Tuning a minibinder against human cadherin-6

The target is a cadherin domain from human cadherin-6: SKLAYILQIREDAQINTTIGSVTAQDPDAARNPVKYSVDRHTDMDRIFNIDSGNGSIFTSKLLDRETLLWHNITVIATEINNPKQSSRVPLYIKVLDVNDNAP

The starting design is a 70-residue minibinder: SGSMKKAVIQLIDEVLELARKAGMKNIVRMLQSLKQVVENADSDDEAEYQEIYEALLEMKPDVEAELKKQ

Predicted starting complex, target first:
């Protein structure tokens, strides 16, 4: 299992830009499927979202590196057939400068 | 082994000190959170700690650049 996910996104990314994905399932995931969600308290402005079925992380709002260079949000993976069973995984998302490709 | 875990914690403390001096309150909270995750981890997977270590190395110059603006 991963302790934390480290992801990157350009500050000029459009809404719905995929950042990466989270996996909390065992190889036998078909027996114990999980549902992914973002802990709202860690992303009050709803800048990021996650696909509940496949764990894909994507942007929901435009980014502003001047405000925050790194974001720390928490993903919750909840067992669909045992919803009292959940895990929390921290994500650390670096907002890249649009000029990172300077000569 | 615990060698990368210890290295990660030491680097967190280093970057945390810089972030405090730079007044980067959001980064301070993030580093405190990450330190707690690493300190409480039962993982022996050196590759996971290495990944976190490398992310901290990328964060350090961002914090240093902000400190220079002070």
């Amino acid at each position: 299992s991963k302790l934390a996910y480290i992801l990157q996104i350009r500050e000029d990314a459009q809404i719905n830009t995929t950042i990466g994905s989270v996996t909390a399932q065992d190889p036998d995931a078909a027996r114990n499927p999980v549902k992914y969600s973002v802990d709202r308290h860690t992303d009050m402005d709803r800048i990021f979202n996650i696909d509940s079925g496949n764990g894909s992380i994507f942007t929901s709002k435009l980014l502003d590196r001047e405000t925050l260079l790194w974001h720390n949000i928490t993903v919750i993976a909840t067992e669909i057939n045992n919803p009292k069973q959940s895990s929390r995984v921290p994500l650390y998302i670096k907002v890249l400068d649009v000029n990172d490709n300077a000569p | 082994s615990g060698s990368m875990k210890k290295a990660v914690i030491q680097l967190i403390d280093e970057v945390l000190e810089l972030a405090r001096k730079a007044g980067m309150k959001n980064i301070v909270r993030m580093l405190q959170s990450l330190k707690q995750v690493v300190e409480n981890a039962d993982s022996d997977d050196e590759a996971e700690y290495q990944e976190i270590y490398e992310a901290l190395l990328e964060m350090k110059p961002d914090v240093e650049a902000e400190l220079k603006k002070q």

The site spans the target's strand residues I6, Q8, W70, N72, Y92 and K94, along with loop residues K2, L3, R65 and L69. The binder meets it with helix 2, helix 3 and the loop between them. Each candidate makes one substitution in the parent, meaning the best design so far. All structures and outcomes here are computed predictions, untested by experiment.

1. Does S43V improve binding to the target? No, predicted binding is neither better nor worse. Serine and valine at this loop position both rest against the target's L3. Polar contacts shuffle elsewhere, with binder S33 gaining a hydrogen bond to target Y92 and binder D62 losing one to target W70, but there is no net benefit.

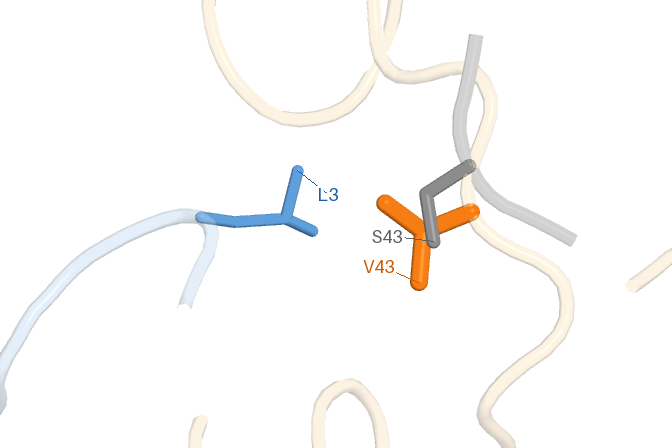
S43V beside the target's L3, with the old side chain in gray, the new one in orange and target residues in blue. Each close-up shows one of several predicted models, with close polar atoms joined by dashes; only those that persist from model to model count as bonds in the text.

2. Does the Y49F candidate bind more tightly or more loosely than the parent? Neither; it is predicted to bind about as well. Both rings lie against the target's L3 from helix 3, suggesting that the tyrosine hydroxyl adds little. The starting design remains the parent.

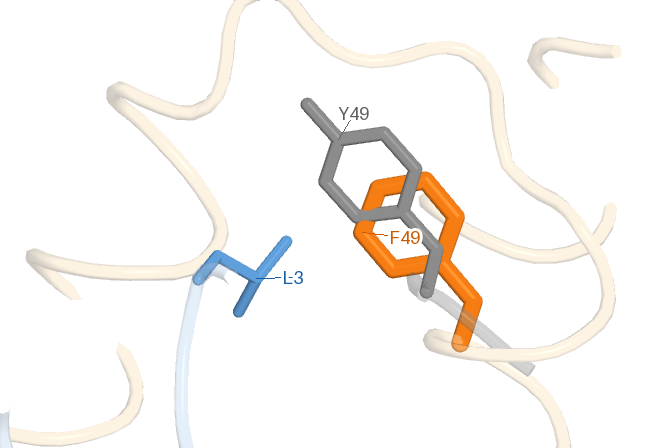
Y49F with the target's L3.

3. Relative to the parent, is E48Q a tighter or a looser binder? Tighter, in the prediction. Glutamate at this helix 3 position lies against the target's K2. Glutamine keeps that contact and adds a hydrogen bond to the backbone of target L3. Its amide can donate a hydrogen bond, which a charged glutamate cannot, and this may explain the gain. Binder D62 loses its hydrogen bond to target W70, yet the candidate comes out ahead and becomes the parent.

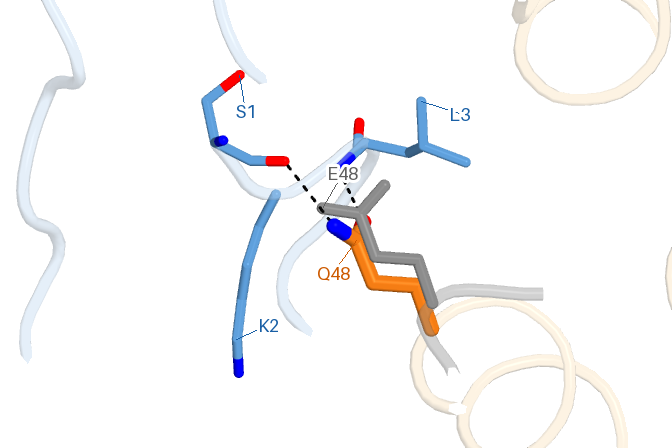
E48Q with the target's S1, K2 and L3.

4. Does E51S strengthen binding? No, modelled binding gets weaker. From helix 3, E51 forms a salt bridge with the target's K2 and leans on its I6. Serine is short and uncharged, so it gives up the bridge and only grazes I6. Those losses probably outweigh the return of the hydrogen bond between binder D62 and target W70.

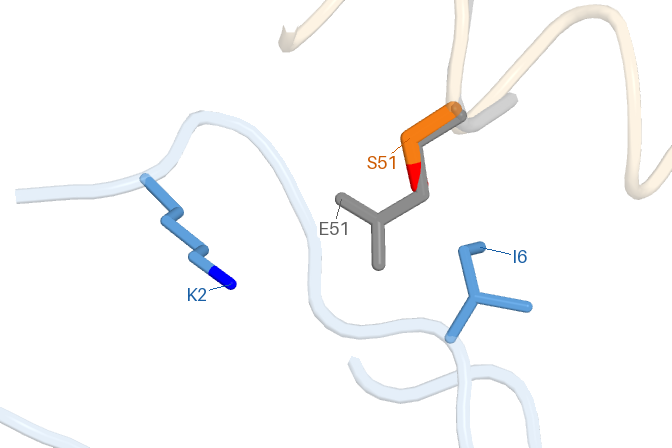
E51S with the target's K2 and I6.

5. Does L34K help or harm binding? It is predicted to harm it badly. L34, on helix 2, sits against the target's Y92. With lysine, the model cannot place the binder reliably, so there are no new contacts to interpret. A plausible cause is the cost of bringing a charge into a hydrophobic contact.

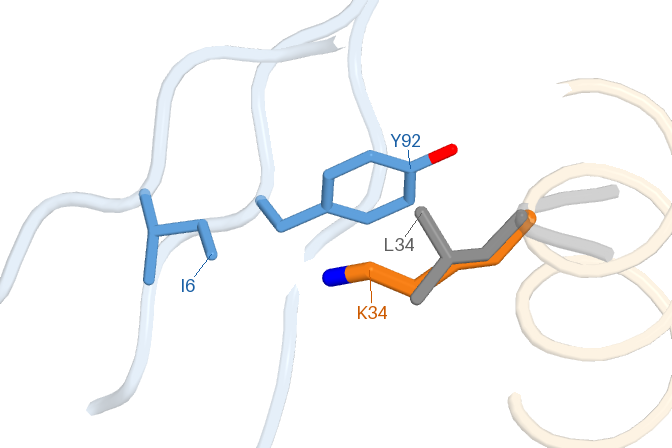
L34K with the target's I6 and Y92.

6. Is I27V an improvement on the parent? No, it is a predicted regression. I27 reaches from helix 2 to the target's W70, whereas valine, one carbon smaller, makes no consistent contact with the target. It seems too short to reach the ring.

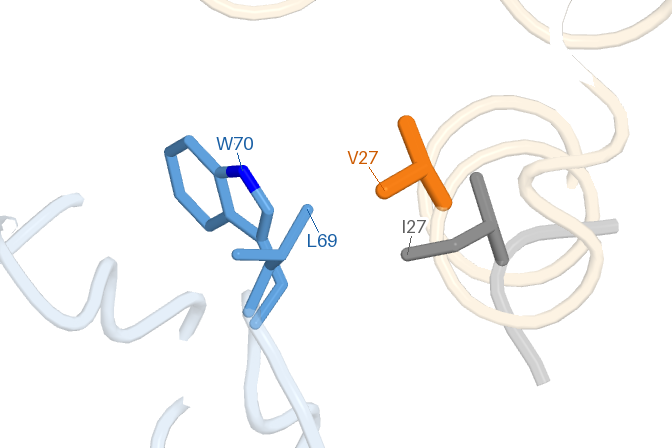
I27V with the target's L69 and W70.

7. Does the I52L candidate hold the target more tightly or more loosely? More loosely, according to the model. In the current parent, I52 on helix 3 touches the target's I6. Leucine meets the target's L3 instead, while binder E51 loses I6 and binder S43 loses L3. The two side chains are isomers, so the position of the branch probably matters to how this patch fits together.

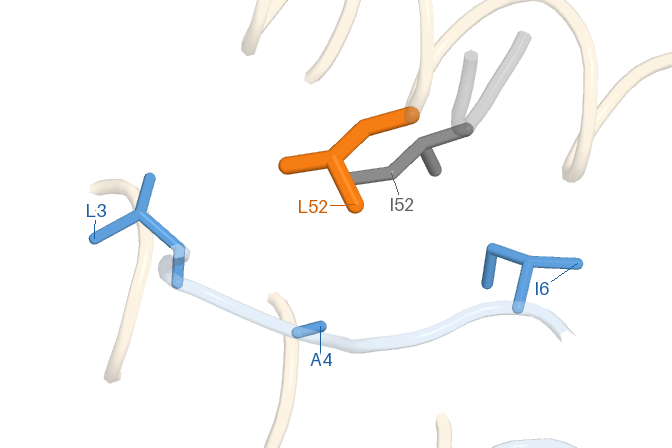
I52L with the target's L3, A4 and I6.

8. Is S33I a tighter or a looser binder than the parent? Looser, as computed. At this helix 2 position, serine and isoleucine both just brush the target's N72 and Y92, so the extra bulk buys no real packing. Binder S43 also slips off target L3, but the contacts do not clearly explain the decline.

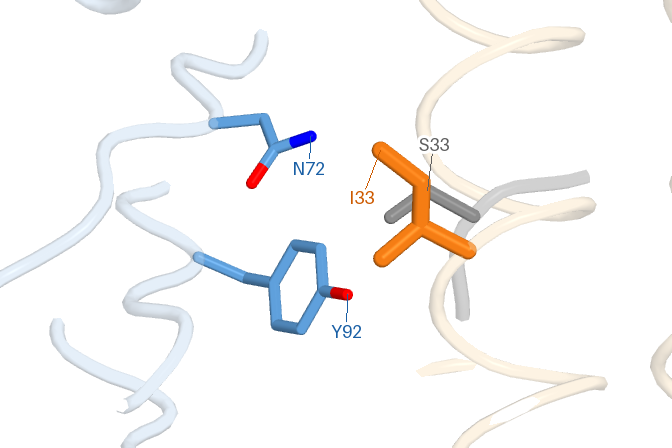
S33I with the target's N72 and Y92.

9. Does L34M strengthen binding? Yes, it strengthens predicted binding by a large margin. Like leucine, methionine lies against the target's Y92. New packing appears elsewhere, between binder V37 and target P90 and between binder Q48 and target L3. Methionine is hydrophobic but unbranched and flexible, which may let the binder settle more closely. Lysine is flexible too and fares badly, so staying nonpolar appears important. This candidate, carrying E48Q+L34M, becomes the parent.

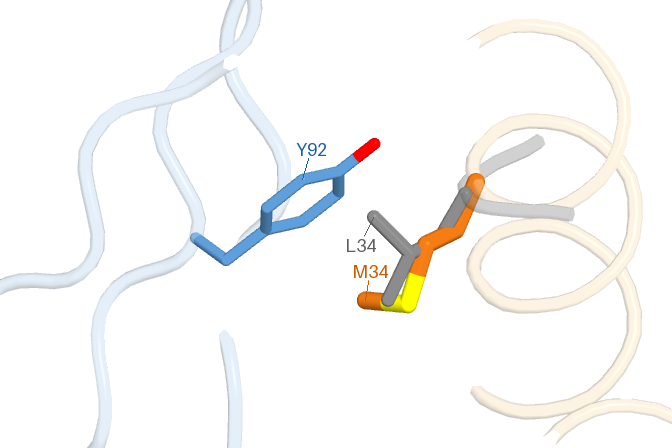
L34M with the target's Y92.

10. Does E64L help or harm? Neither, really, in the prediction. This helix 3 position has no lasting contact with the target as either glutamate or leucine, so the parent stays.

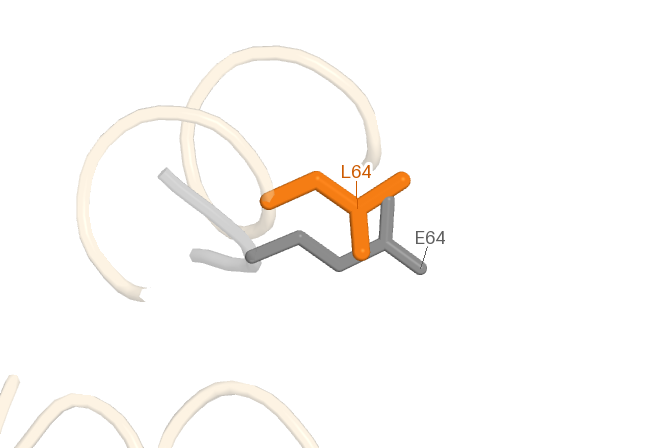
E64L, with no target residue near enough to be drawn.

11. Does V37A improve binding? No, the model predicts a step back. V37 on helix 2 rests on the target's P90, while alanine loses that contact and only skims the target's L3. A lone methyl group is probably too small to cover the proline ring.

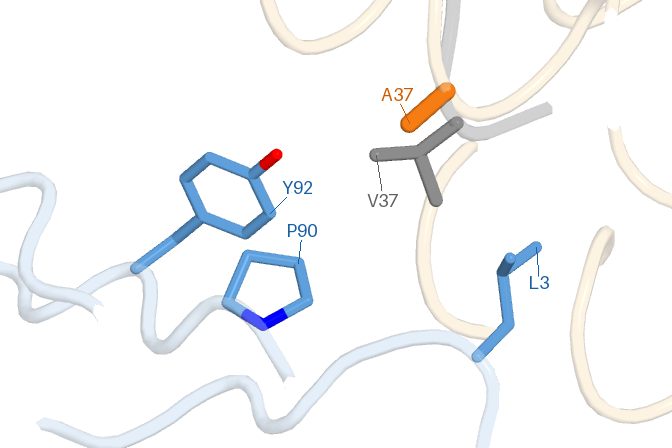
V37A with the target's L3, P90 and Y92.

12. Does the V37E candidate bind more tightly or more loosely than the parent? More loosely, by prediction. Glutamate still reaches the target's P90, so contact alone is not enough. It brings a charge to a nonpolar surface without gaining a salt bridge. Taken with the alanine result, this suggests that the position needs both size and hydrophobic character.

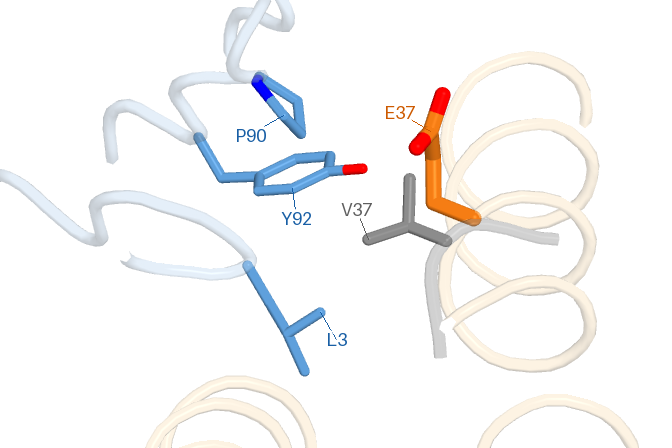
V37E with the target's L3, P90 and Y92.

13. Compared with the parent, is M30Q tighter or looser? Far looser, the model says. M30 on helix 2 nestles against the target's W70, N72 and Y92. Glutamine keeps N72 and hydrogen-bonds to the backbone of W70, but no longer packs against either aromatic residue. The new bond appears to be poor compensation for that hydrophobic contact.

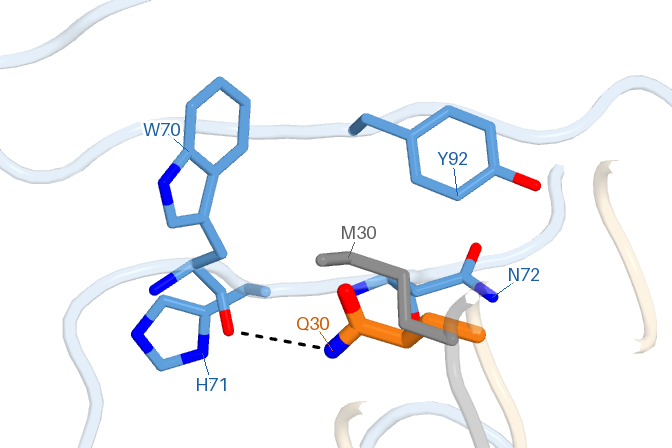
M30Q with the target's W70, H71, N72 and Y92.

14. Does I27M strengthen binding? No, predicted binding stays about the same, and isoleucine is kept. Methionine touches the target's W70 only lightly, where isoleucine sits firmly against it. Since valine loses the contact and does worse, some reach toward W70 may be enough here.

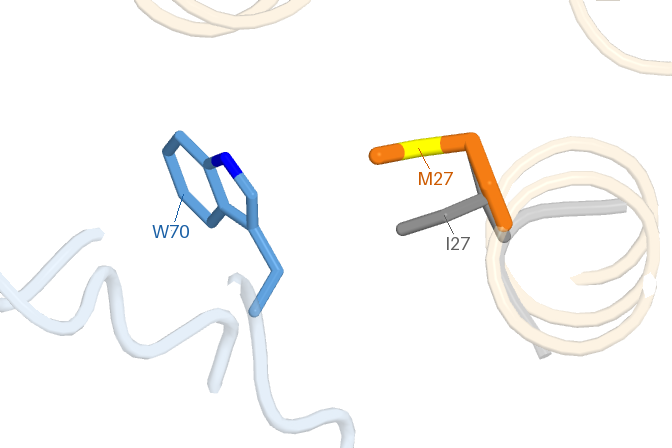
I27M with the target's W70.

15. Does S3Y help or harm binding? Neither, as modelled. The position lies in a loop at the binder's N-terminus, and tyrosine finds no more of a steady hold on the target than serine does. The substitution is not carried forward.

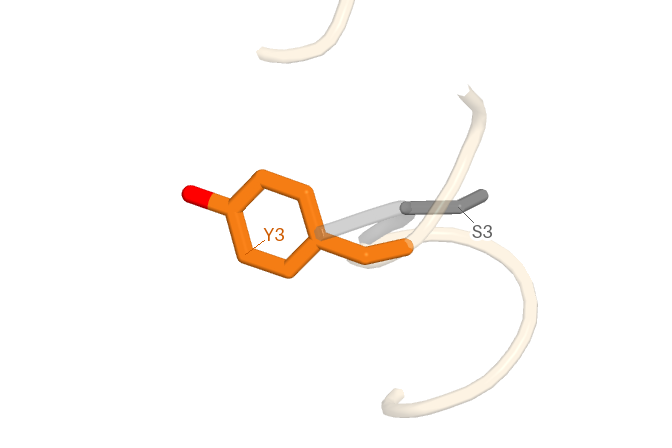
S3Y, with no target residue in drawing range.

16. Is Q48M an improvement? No, predicted binding declines. Q48 lies against the target's K2 and L3 and hydrogen-bonds to the L3 backbone. Methionine keeps only the L3 packing, and binder A41 and Y49 lose their contacts with L3 as well. A new hydrogen bond from binder S33 to target Y92 does not make up the difference. Glutamine beats both glutamate and methionine here, which points to its backbone hydrogen bond as the useful feature.

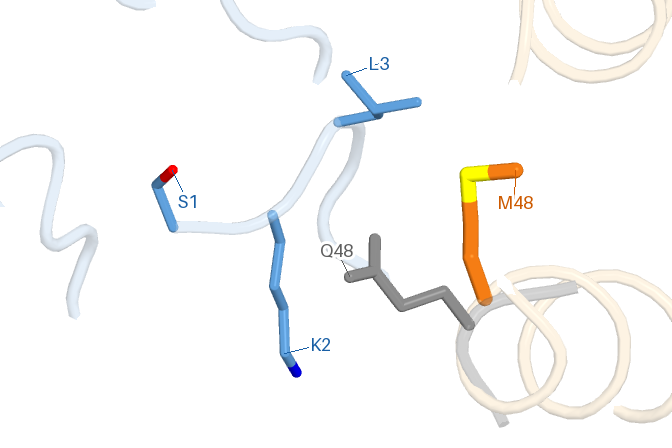
Q48M with the target's S1, K2 and L3.

The best design overall carries E48Q+L34M: SGSMKKAVIQLIDEVLELARKAGMKNIVRMLQSMKQVVENADSDDEAQYQEIYEALLEMKPDVEAELKKQ

It is predicted to bind far better than the starting design, and its interface is modelled with confidence.

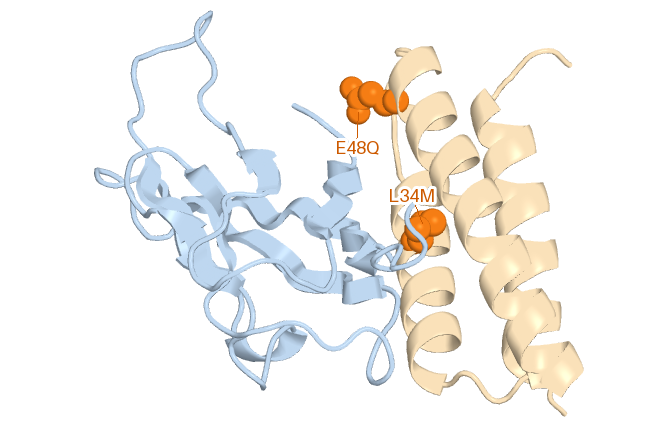
The final complex, with the target in pale blue, the binder in pale orange and the substituted side chains, M34 and Q48, as orange spheres.

So what does this target want? On binder helix 2, the predictions favor a hydrophobic face over the target's W70, Y92 and P90. That means methionine at 30 and 34, valine at 37, and isoleucine or methionine at 27. The largest predicted losses come from putting a polar or charged side chain at 30 or 34.

On helix 3, the predictions favor glutamine at 48 to bond with the target's L3 backbone, glutamate at 51 to pair with its K2, and isoleucine over leucine at 52. Tyrosine and phenylalanine serve about equally at 49. Binder E58 and D62 form modelled salt bridges with target K94 and R65, and binder A55 and M59 cover target I6 and W70, though no candidate tests these positions.

The predictions argue against shortening the side chains at binder positions 27, 37 and 51, adding a charge at 37, or placing isoleucine at 33. The substitutions tried at 3, 43 and 64 make little predicted difference.